# Binding the strand and loops of an octanoyltransferase

An arginine projects from an accessible β-strand of octanoyltransferase from Sodalis glossinidius. The starting design, a 63-residue minibinder, lays its fourth strand alongside and meets that arginine with an aspartate and a tyrosine, while its first strand reaches a neighboring helix and loop.

Target sequence: MSESLVIRQLGLQPYERVSFAMHRFTDARSTASADEIWLVQHPQVFTQGQAGKAEHLLQPGAIPVVQSDRGGQVTFHGPGQQVMYVLLDLRRRRLGVRSLVTLLEQTIVATLACFSISAHARTDAPGVYIGADKICSLGLRIRKGCSFHGLALNVAMDLSPFLRINPCGYAGLRMTQVSDLAPGTGIDDVAPVLLAECLRLMKASAGEIQGWDPAYYGT

Starting binder sequence: MKQVIELFEGDKEKFDAQVEKFKSNPDFVVEEVSENPNEDGAWRLVVTFDIDEDPDYDVYVGP

A model of the two together, with the target as the first chain:
Amino acid sequence: MSESLVIRQLGLQPYERVSFAMHRFTDARSTASADEIWLVQHPQVFTQGQAGKAEHLLQPGAIPVVQSDRGGQVTFHGPGQQVMYVLLDLRRRRLGVRSLVTLLEQTIVATLACFSISAHARTDAPGVYIGADKICSLGLRIRKGCSFHGLALNVAMDLSPFLRINPCGYAGLRMTQVSDLAPGTGIDDVAPVLLAECLRLMKASAGEIQGWDPAYYGT
Amino acid sequence: MKQVIELFEGDKEKFDAQVEKFKSNPDFVVEEVSENPNEDGAWRLVVTFDIDEDPDYDVYVGP
Repeated sequence: MSESLVIRQLGLQPYERVSFAMHRFTDARSTASADEIWLVQHPQVFTQGQAGKAEHLLQPGAIPVVQSDRGGQVTFHGPGQQVMYVLLDLRRRRLGVRSLVTLLEQTIVATLACFSISAHARTDAPGVYIGADKICSLGLRIRKGCSFHGLALNVAMDLSPFLRINPCGYAGLRMTQVSDLAPGTGIDDVAPVLLAECLRLMKASAGEIQGWDPAYYGT
Repeated sequence: MKQVIELFEGDKEKFDAQVEKFKSNPDFVVEEVSENPNEDGAWRLVVTFDIDEDPDYDVYVGP
């Protein structure tokens, strides 16, 4: 029997503040804690994941570089990118790690289909693509059966900072976004569809959308 | 019930450490260990476990 999720709309928040809050939530949660999904945007930032290598950070310029404990190599966040963090007790939801990745990829594919964009996942790496171009980056950590971090869907952002890194460890990977494929589409159009498709595929329900919780954010 | 952990690691030393970590824990079965990295430079590890055994793990997922 699926438990109700807590949904938080956080707006535009510094990466490190939200990362700190995710760790506090994950460290403090118990079997009584509800699962959460956080929808957020970040000011421009490069994040180095656990697999990150300095050689893939080509020309960061003035954009800050932050070490992160998510899976994967270097990536970029900025305004107009819809980030969704998934803070789930996988044991309680009876999900495996592979099943969670598949669910998140299918969530993105289904979301993009609502905008007449045909996307696919790769069998050999997490992420979602339009042809050879990447539209959604996925990076997670699962600790004690509980997930955190999540995905970043490019919607209507400045993609040029991606040229300053090798996000998949090779040159020539191109990034794309929703607004390049469906002009006039922004975060406010995509976010509710993304959430709805995620809940549908999880077979989950949610209460009213929440904001910041002082317990996570160091009140 | 059987659950699957599928991991991709771009650092060979970190990958080998993850493989040994799972091999040393009897709650897990290491099903597949790639010998070569994929096109993104990542090695692949597939591990299974019985969800009812409630094993502890700490894993990173992403290309």

All structures and binding outcomes here are computed predictions, not measurements. Each design is compared with the baseline, the best sequence up to that point.

## The first strand and its neighbors

The first design, F8H, comes out behind in the prediction. In the binder's first strand, F8 rests against the target loop of D124, A125 and P126. Histidine is smaller and more polar, so it may cover this surface less well, though no reliable complex emerges to show it.

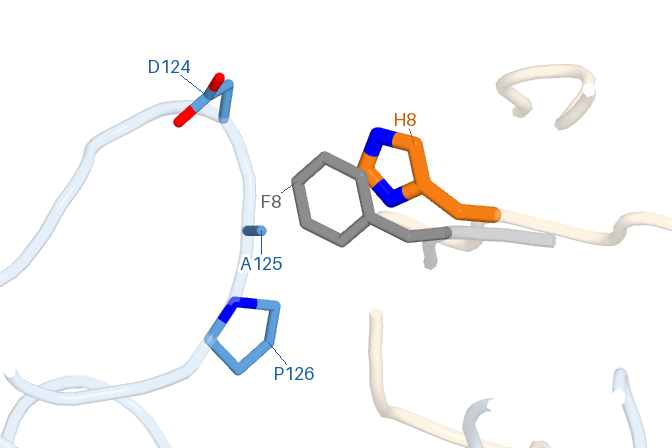
F8H beside target D124, A125 and P126, with the old side chain in gray, the new one in orange and target residues in blue. Here and below, any dashes link polar atoms that lie close in one sampled model; the description keeps to bonds found in a majority of the models.

Combining E6F, D52A and P63A is predicted to impair binding severely. Binder E6, in the first strand, forms a salt bridge with target R98, and loop residue D52 grazes target R94. Terminal P63 lies against target P126 and shares a backbone hydrogen bond with target Q73. The edited binder cannot be placed with confidence, and no single edit can be blamed.

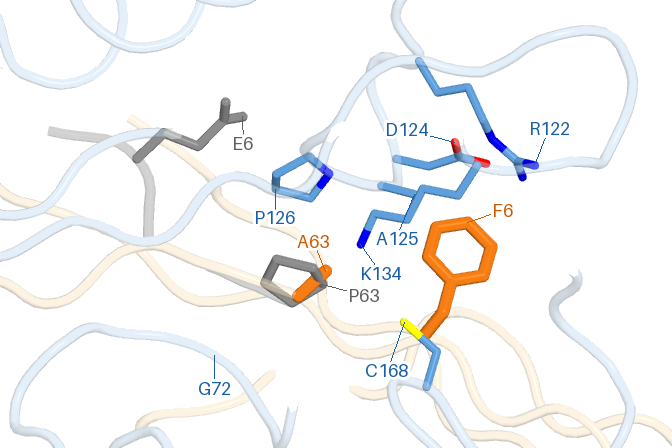
P63A and E6F, with target residues including G72, D124, A125 and P126.

V59R falls far behind in the prediction. In the binder's fourth strand, V59 pairs its backbone with target I142 and also presses against that residue. A long, charged arginine probably fits poorly at this nonpolar contact, although its placement is uncertain.

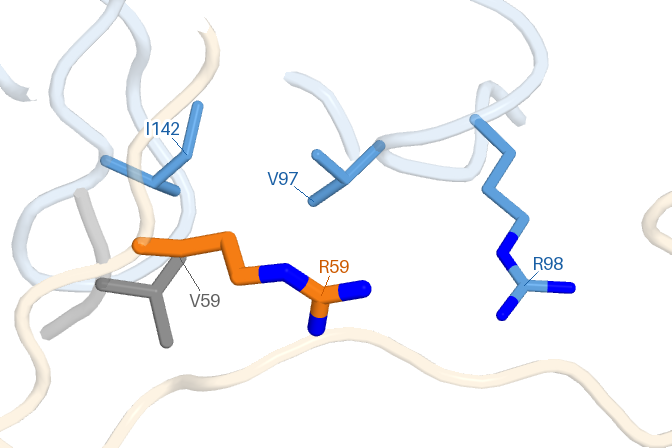
V59R near target V97, R98 and I142.

I5Y is predicted to be strongly deleterious. Binder I5 makes a hydrophobic contact from the first strand to V97 on the target helix. Tyrosine yields no dependable pose, perhaps because its ring is too bulky for the space.

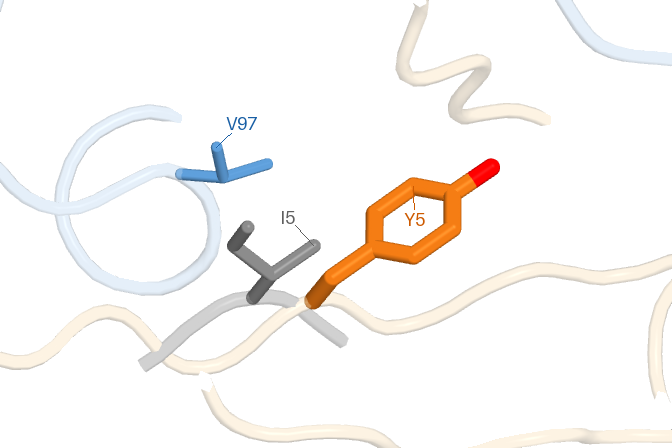
I5Y beside target V97.

Together, M1D and N38D are predicted to impair binding. The binder's N-terminal M1 only brushes target R94, while loop residue N38 hydrogen-bonds to the backbone of target D124. Aspartate lacks asparagine's amide donor and might repel D124, but the pose is unresolved and the edits are not separated.

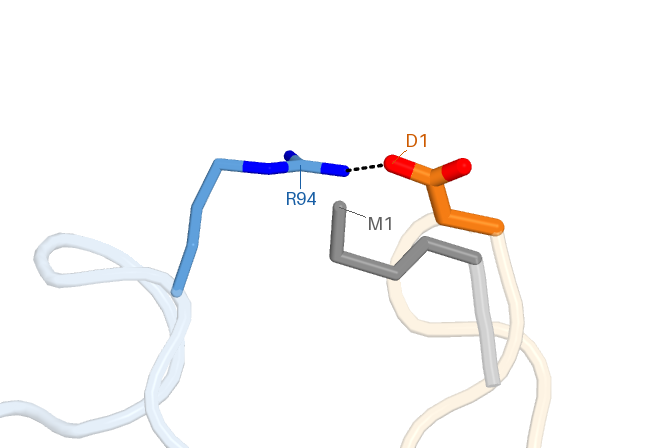
M1D beside target R94.

A design carrying E9F and P63G comes out far behind in the prediction. Binder E9, in the first strand, makes only glancing contact with target A51. Glycine at 63 removes the ring that meets target P126 and may loosen the terminus. Either edit could be responsible, and the model settles on no clear arrangement.

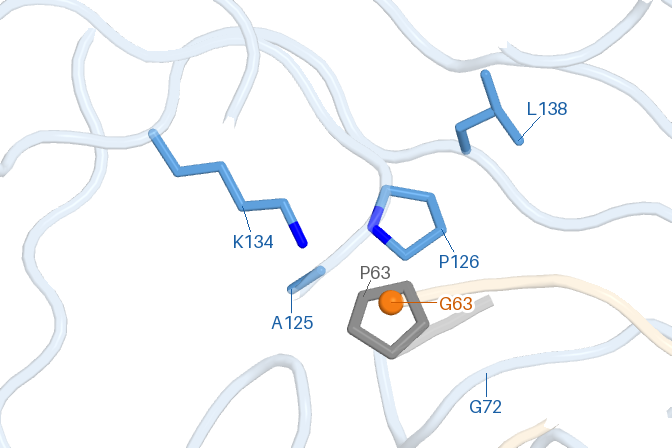
P63G near target G72, A125, P126, K134 and L138.

With F8V, the prediction is for weaker binding. Valine remains hydrophobic but is probably too short to span target D124 through P126, and its position is poorly defined. Taken with F8H, this suggests that the loop prefers a broad, nonpolar ring. The starting design remains the baseline.

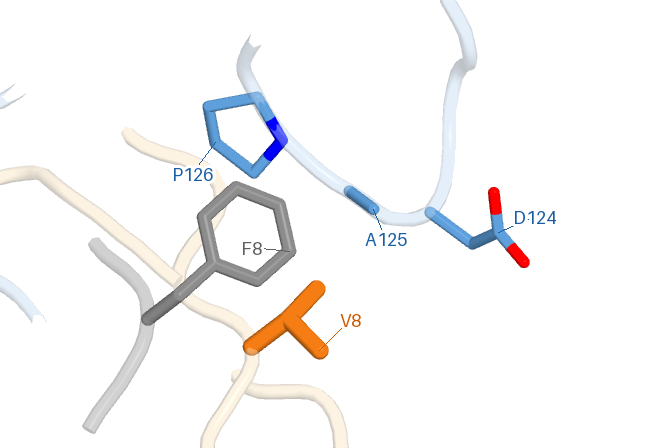
F8V beside target D124, A125 and P126.

## The C-terminus and binder loops

P63L is predicted to improve binding and enters the baseline. Leucine touches target G72, Q73 and A125 only lightly, giving up proline's contact with P126 and backbone bond to Q73. Elsewhere, binder Q3 gains a hydrogen bond to the backbone of target R94, and binder V61 settles against target L140. The benefit may come from this adjustment, since the leucine's own contacts do not explain it.

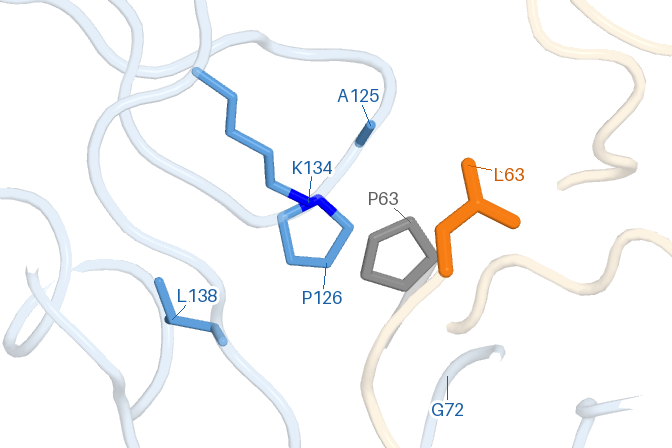
P63L near target G72, A125, P126, K134 and L138.

Y57F lands far behind this baseline in the prediction. Binder Y57, just before the fourth strand, lies against target V97 and I142 and pairs its backbone with target K144. The edit removes only a hydroxyl, yet leaves no trustworthy pose. The contacts do not account for so large a loss.

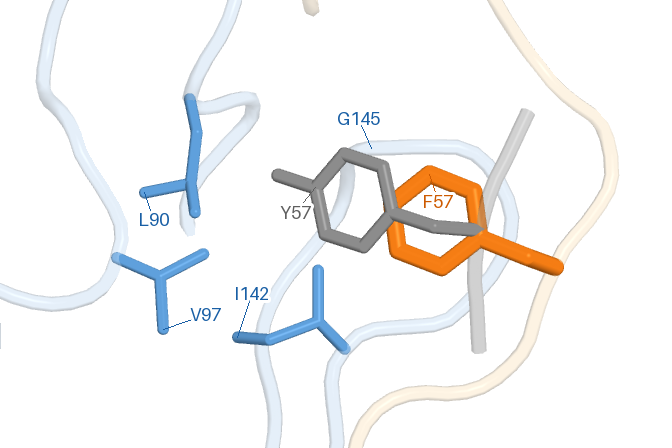
Y57F among target L90, V97, I142 and G145.

For I51D, the predicted effect is strongly deleterious. Binder loop residue I51 leans on target R91 and R94. Aspartate forms a salt bridge and a backbone hydrogen bond with R91 but no longer lies against R94. Binder Q3 also loses contacts with target R94 and L95, and binder V4 loses its backbone bond to target V97. The charge pair apparently cannot replace nonpolar packing here.

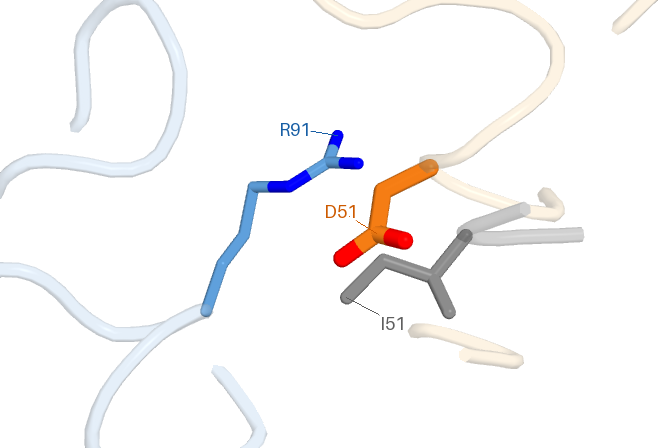
I51D beside target R91, with the old binder laid onto the new pose.

D40F comes out ahead in the prediction and is carried forward. Binder loop residue D40 has a salt bridge with target R122 but sits near the like charge of target D124. Phenylalanine instead nestles against target R122, A125 and Y170, while binder E39 takes over both the salt bridge and the proximity to D124. The loop thus seems to gain buried surface without sacrificing its charge pair.

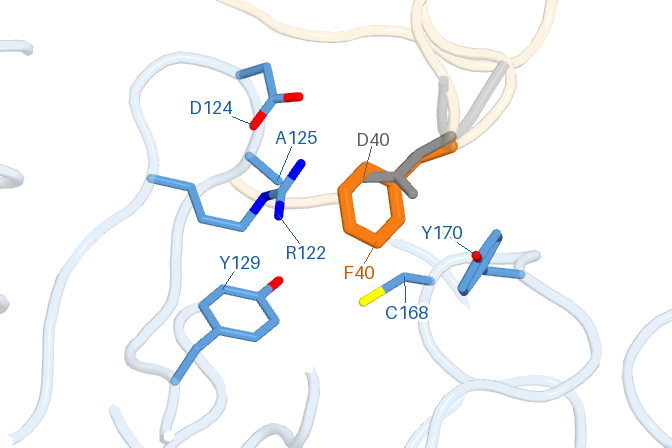
D40F among target residues including R122, D124, A125 and Y170.

## The target helices and the paired strands

E6D is predicted to be neutral, so the baseline stands. Binder E6 at this point lies against target R98 without a salt bridge, and the shorter aspartate forms one. That gain may be offset as binder Q3 loses contacts with target R94 and L95, and binder V4 its backbone bond to target V97.

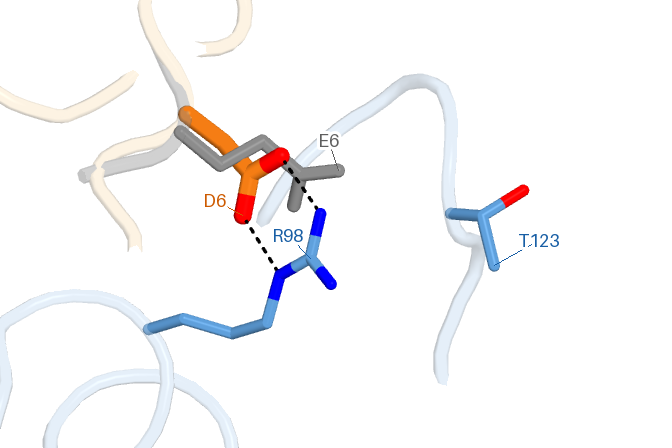
E6D near target R98 and T123.

The combination of F49Y, Y57F and V61I is predicted to be beneficial, and all three edits are kept. In the binder's third strand, F49 has no consistent target contact, whereas Y49 skims target G96 and V97. Binder F57 retains the tyrosine's contacts. In the fourth strand, I61 keeps valine's packing and backbone bond with target L140 and also reaches V97. The same Q3 and V4 contacts disappear as with E6D. Fuller coverage of V97 may explain the gain, but no edit is isolated. Since Y57F alone fares so badly, its effect appears to depend on the surrounding sequence.

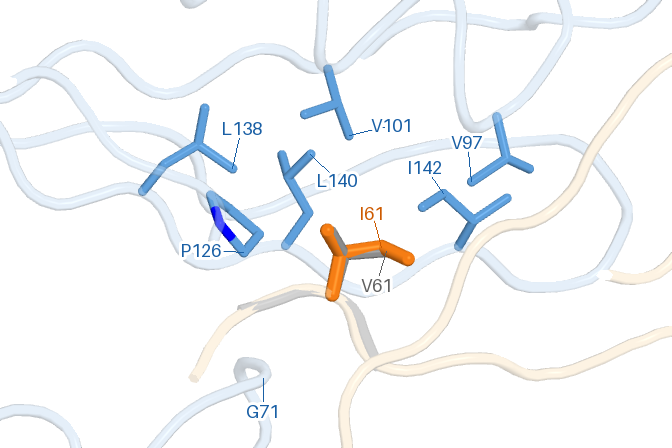
V61I among target residues including V97, V101, L140 and I142.

Pairing E6D with D54K is predicted to improve binding, and both join the baseline. Binder D6 again forms a salt bridge with target R98. At binder loop position 54, lysine gives up aspartate's salt bridge with target R91 but stays against it, and the backbones of binder K54 and P55 now hydrogen-bond to R91. Binder D11 loses its hold on target K53, and binder K14 its bond to target Q50. The earlier neutral result for E6D points toward D54K, though the baseline has changed in between.

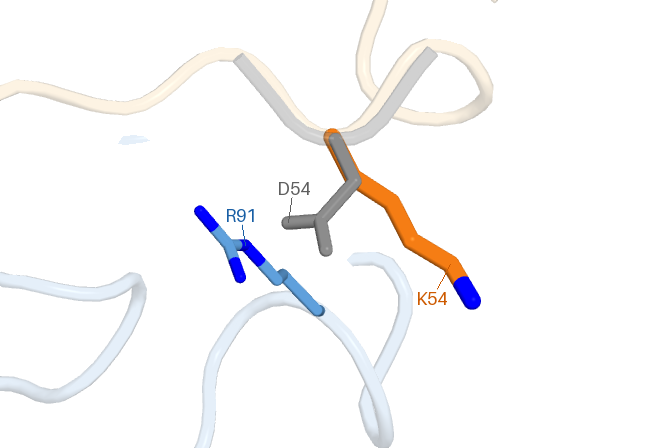
D54K beside target R91.

D11Q, I61Y and L63I together come out far behind in the prediction. Binder loop residue D11 scarcely reaches target K53, whereas Q11 hydrogen-bonds to the backbone of target Q50 and G52. Binder Y61 adds contacts with target V101 and P126, and I63 trades target A125 for P126 and C168. However, binder Y49 and K54 lose hydrogen bonds to target V97 and R91, respectively, and binder Y60 leaves target G71. The large ring at 61 might displace its neighbors, but the other edits could also contribute.

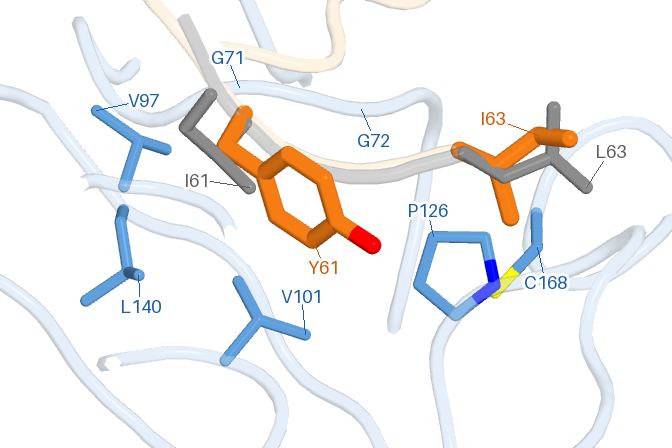
I61Y and L63I among target residues including V97, V101, P126, L140 and C168.

F8S with Y60S is predicted to impair binding greatly. Binder F8 covers target D124 and P126, while serine merely grazes D124. In the fourth strand, binder Y60 spreads across target Q50, D69, G71 and R141 and hydrogen-bonds to R141. S60 hydrogen-bonds to Q50 and the D69 backbone but loses G71 and R141. Lost aromatic surface is the likely cause, with each edit's share unknown.

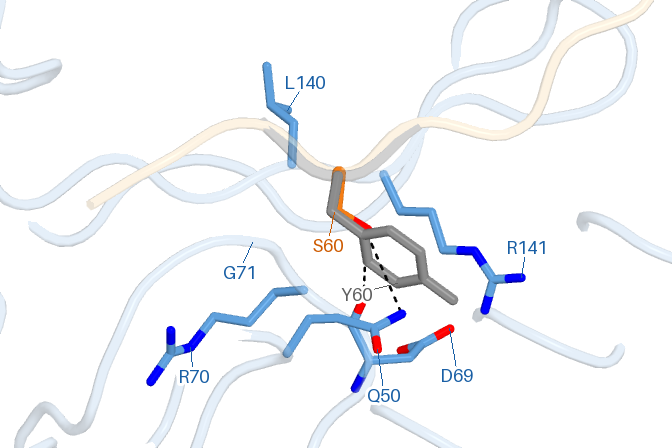
Y60S among target residues including Q50, D69, G71 and R141.

## The whole interface

The best design carries E6D, D40F, F49Y, D54K, Y57F, V61I and P63L. It comes out far ahead of the start in the prediction, with a confidently modelled interface.

Final binder sequence: MKQVIDLFEGDKEKFDAQVEKFKSNPDFVVEEVSENPNEFGAWRLVVTYDIDEKPDFDVYIGL

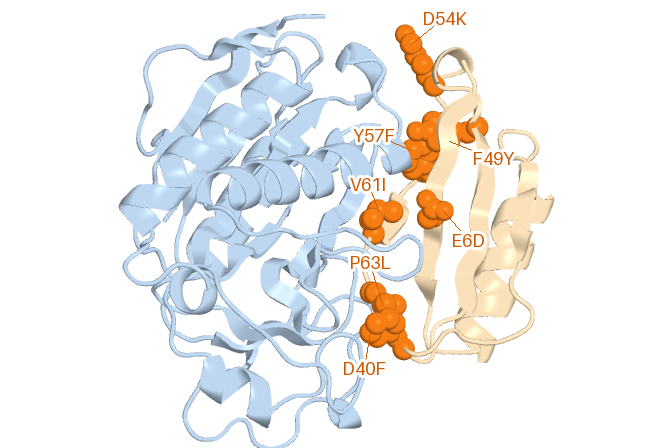
The final complex, with the target in pale blue, the binder in pale orange and side chains that differ from the start as orange spheres.

The predictions favor a binder whose positions 57, 59 and 61 pair their backbones with target K144, I142 and L140. Around that strand and target V97, they favor branched nonpolar side chains at binder positions 5, 59 and 61, with another at 51 against target R94 and L95. Aromatic rings suit the flanking surfaces: binder F8 on target D124 and P126, F40 against R122 and Y170, and probably Y60 beside R141. Leucine is preferred to proline at the binder's C-terminus, and the best design keeps acids at 6 and 58 opposite target R98 and R141.

The predictions disfavor arginine at binder position 59, aspartate at 51, tyrosine at 5 and smaller side chains at 8. Tyrosine at 61 is suspect, and phenylalanine at 57 is supported only in combination with other edits. A new salt bridge alone is no assurance of better predicted binding, particularly when it costs packing or backbone hydrogen bonds nearby.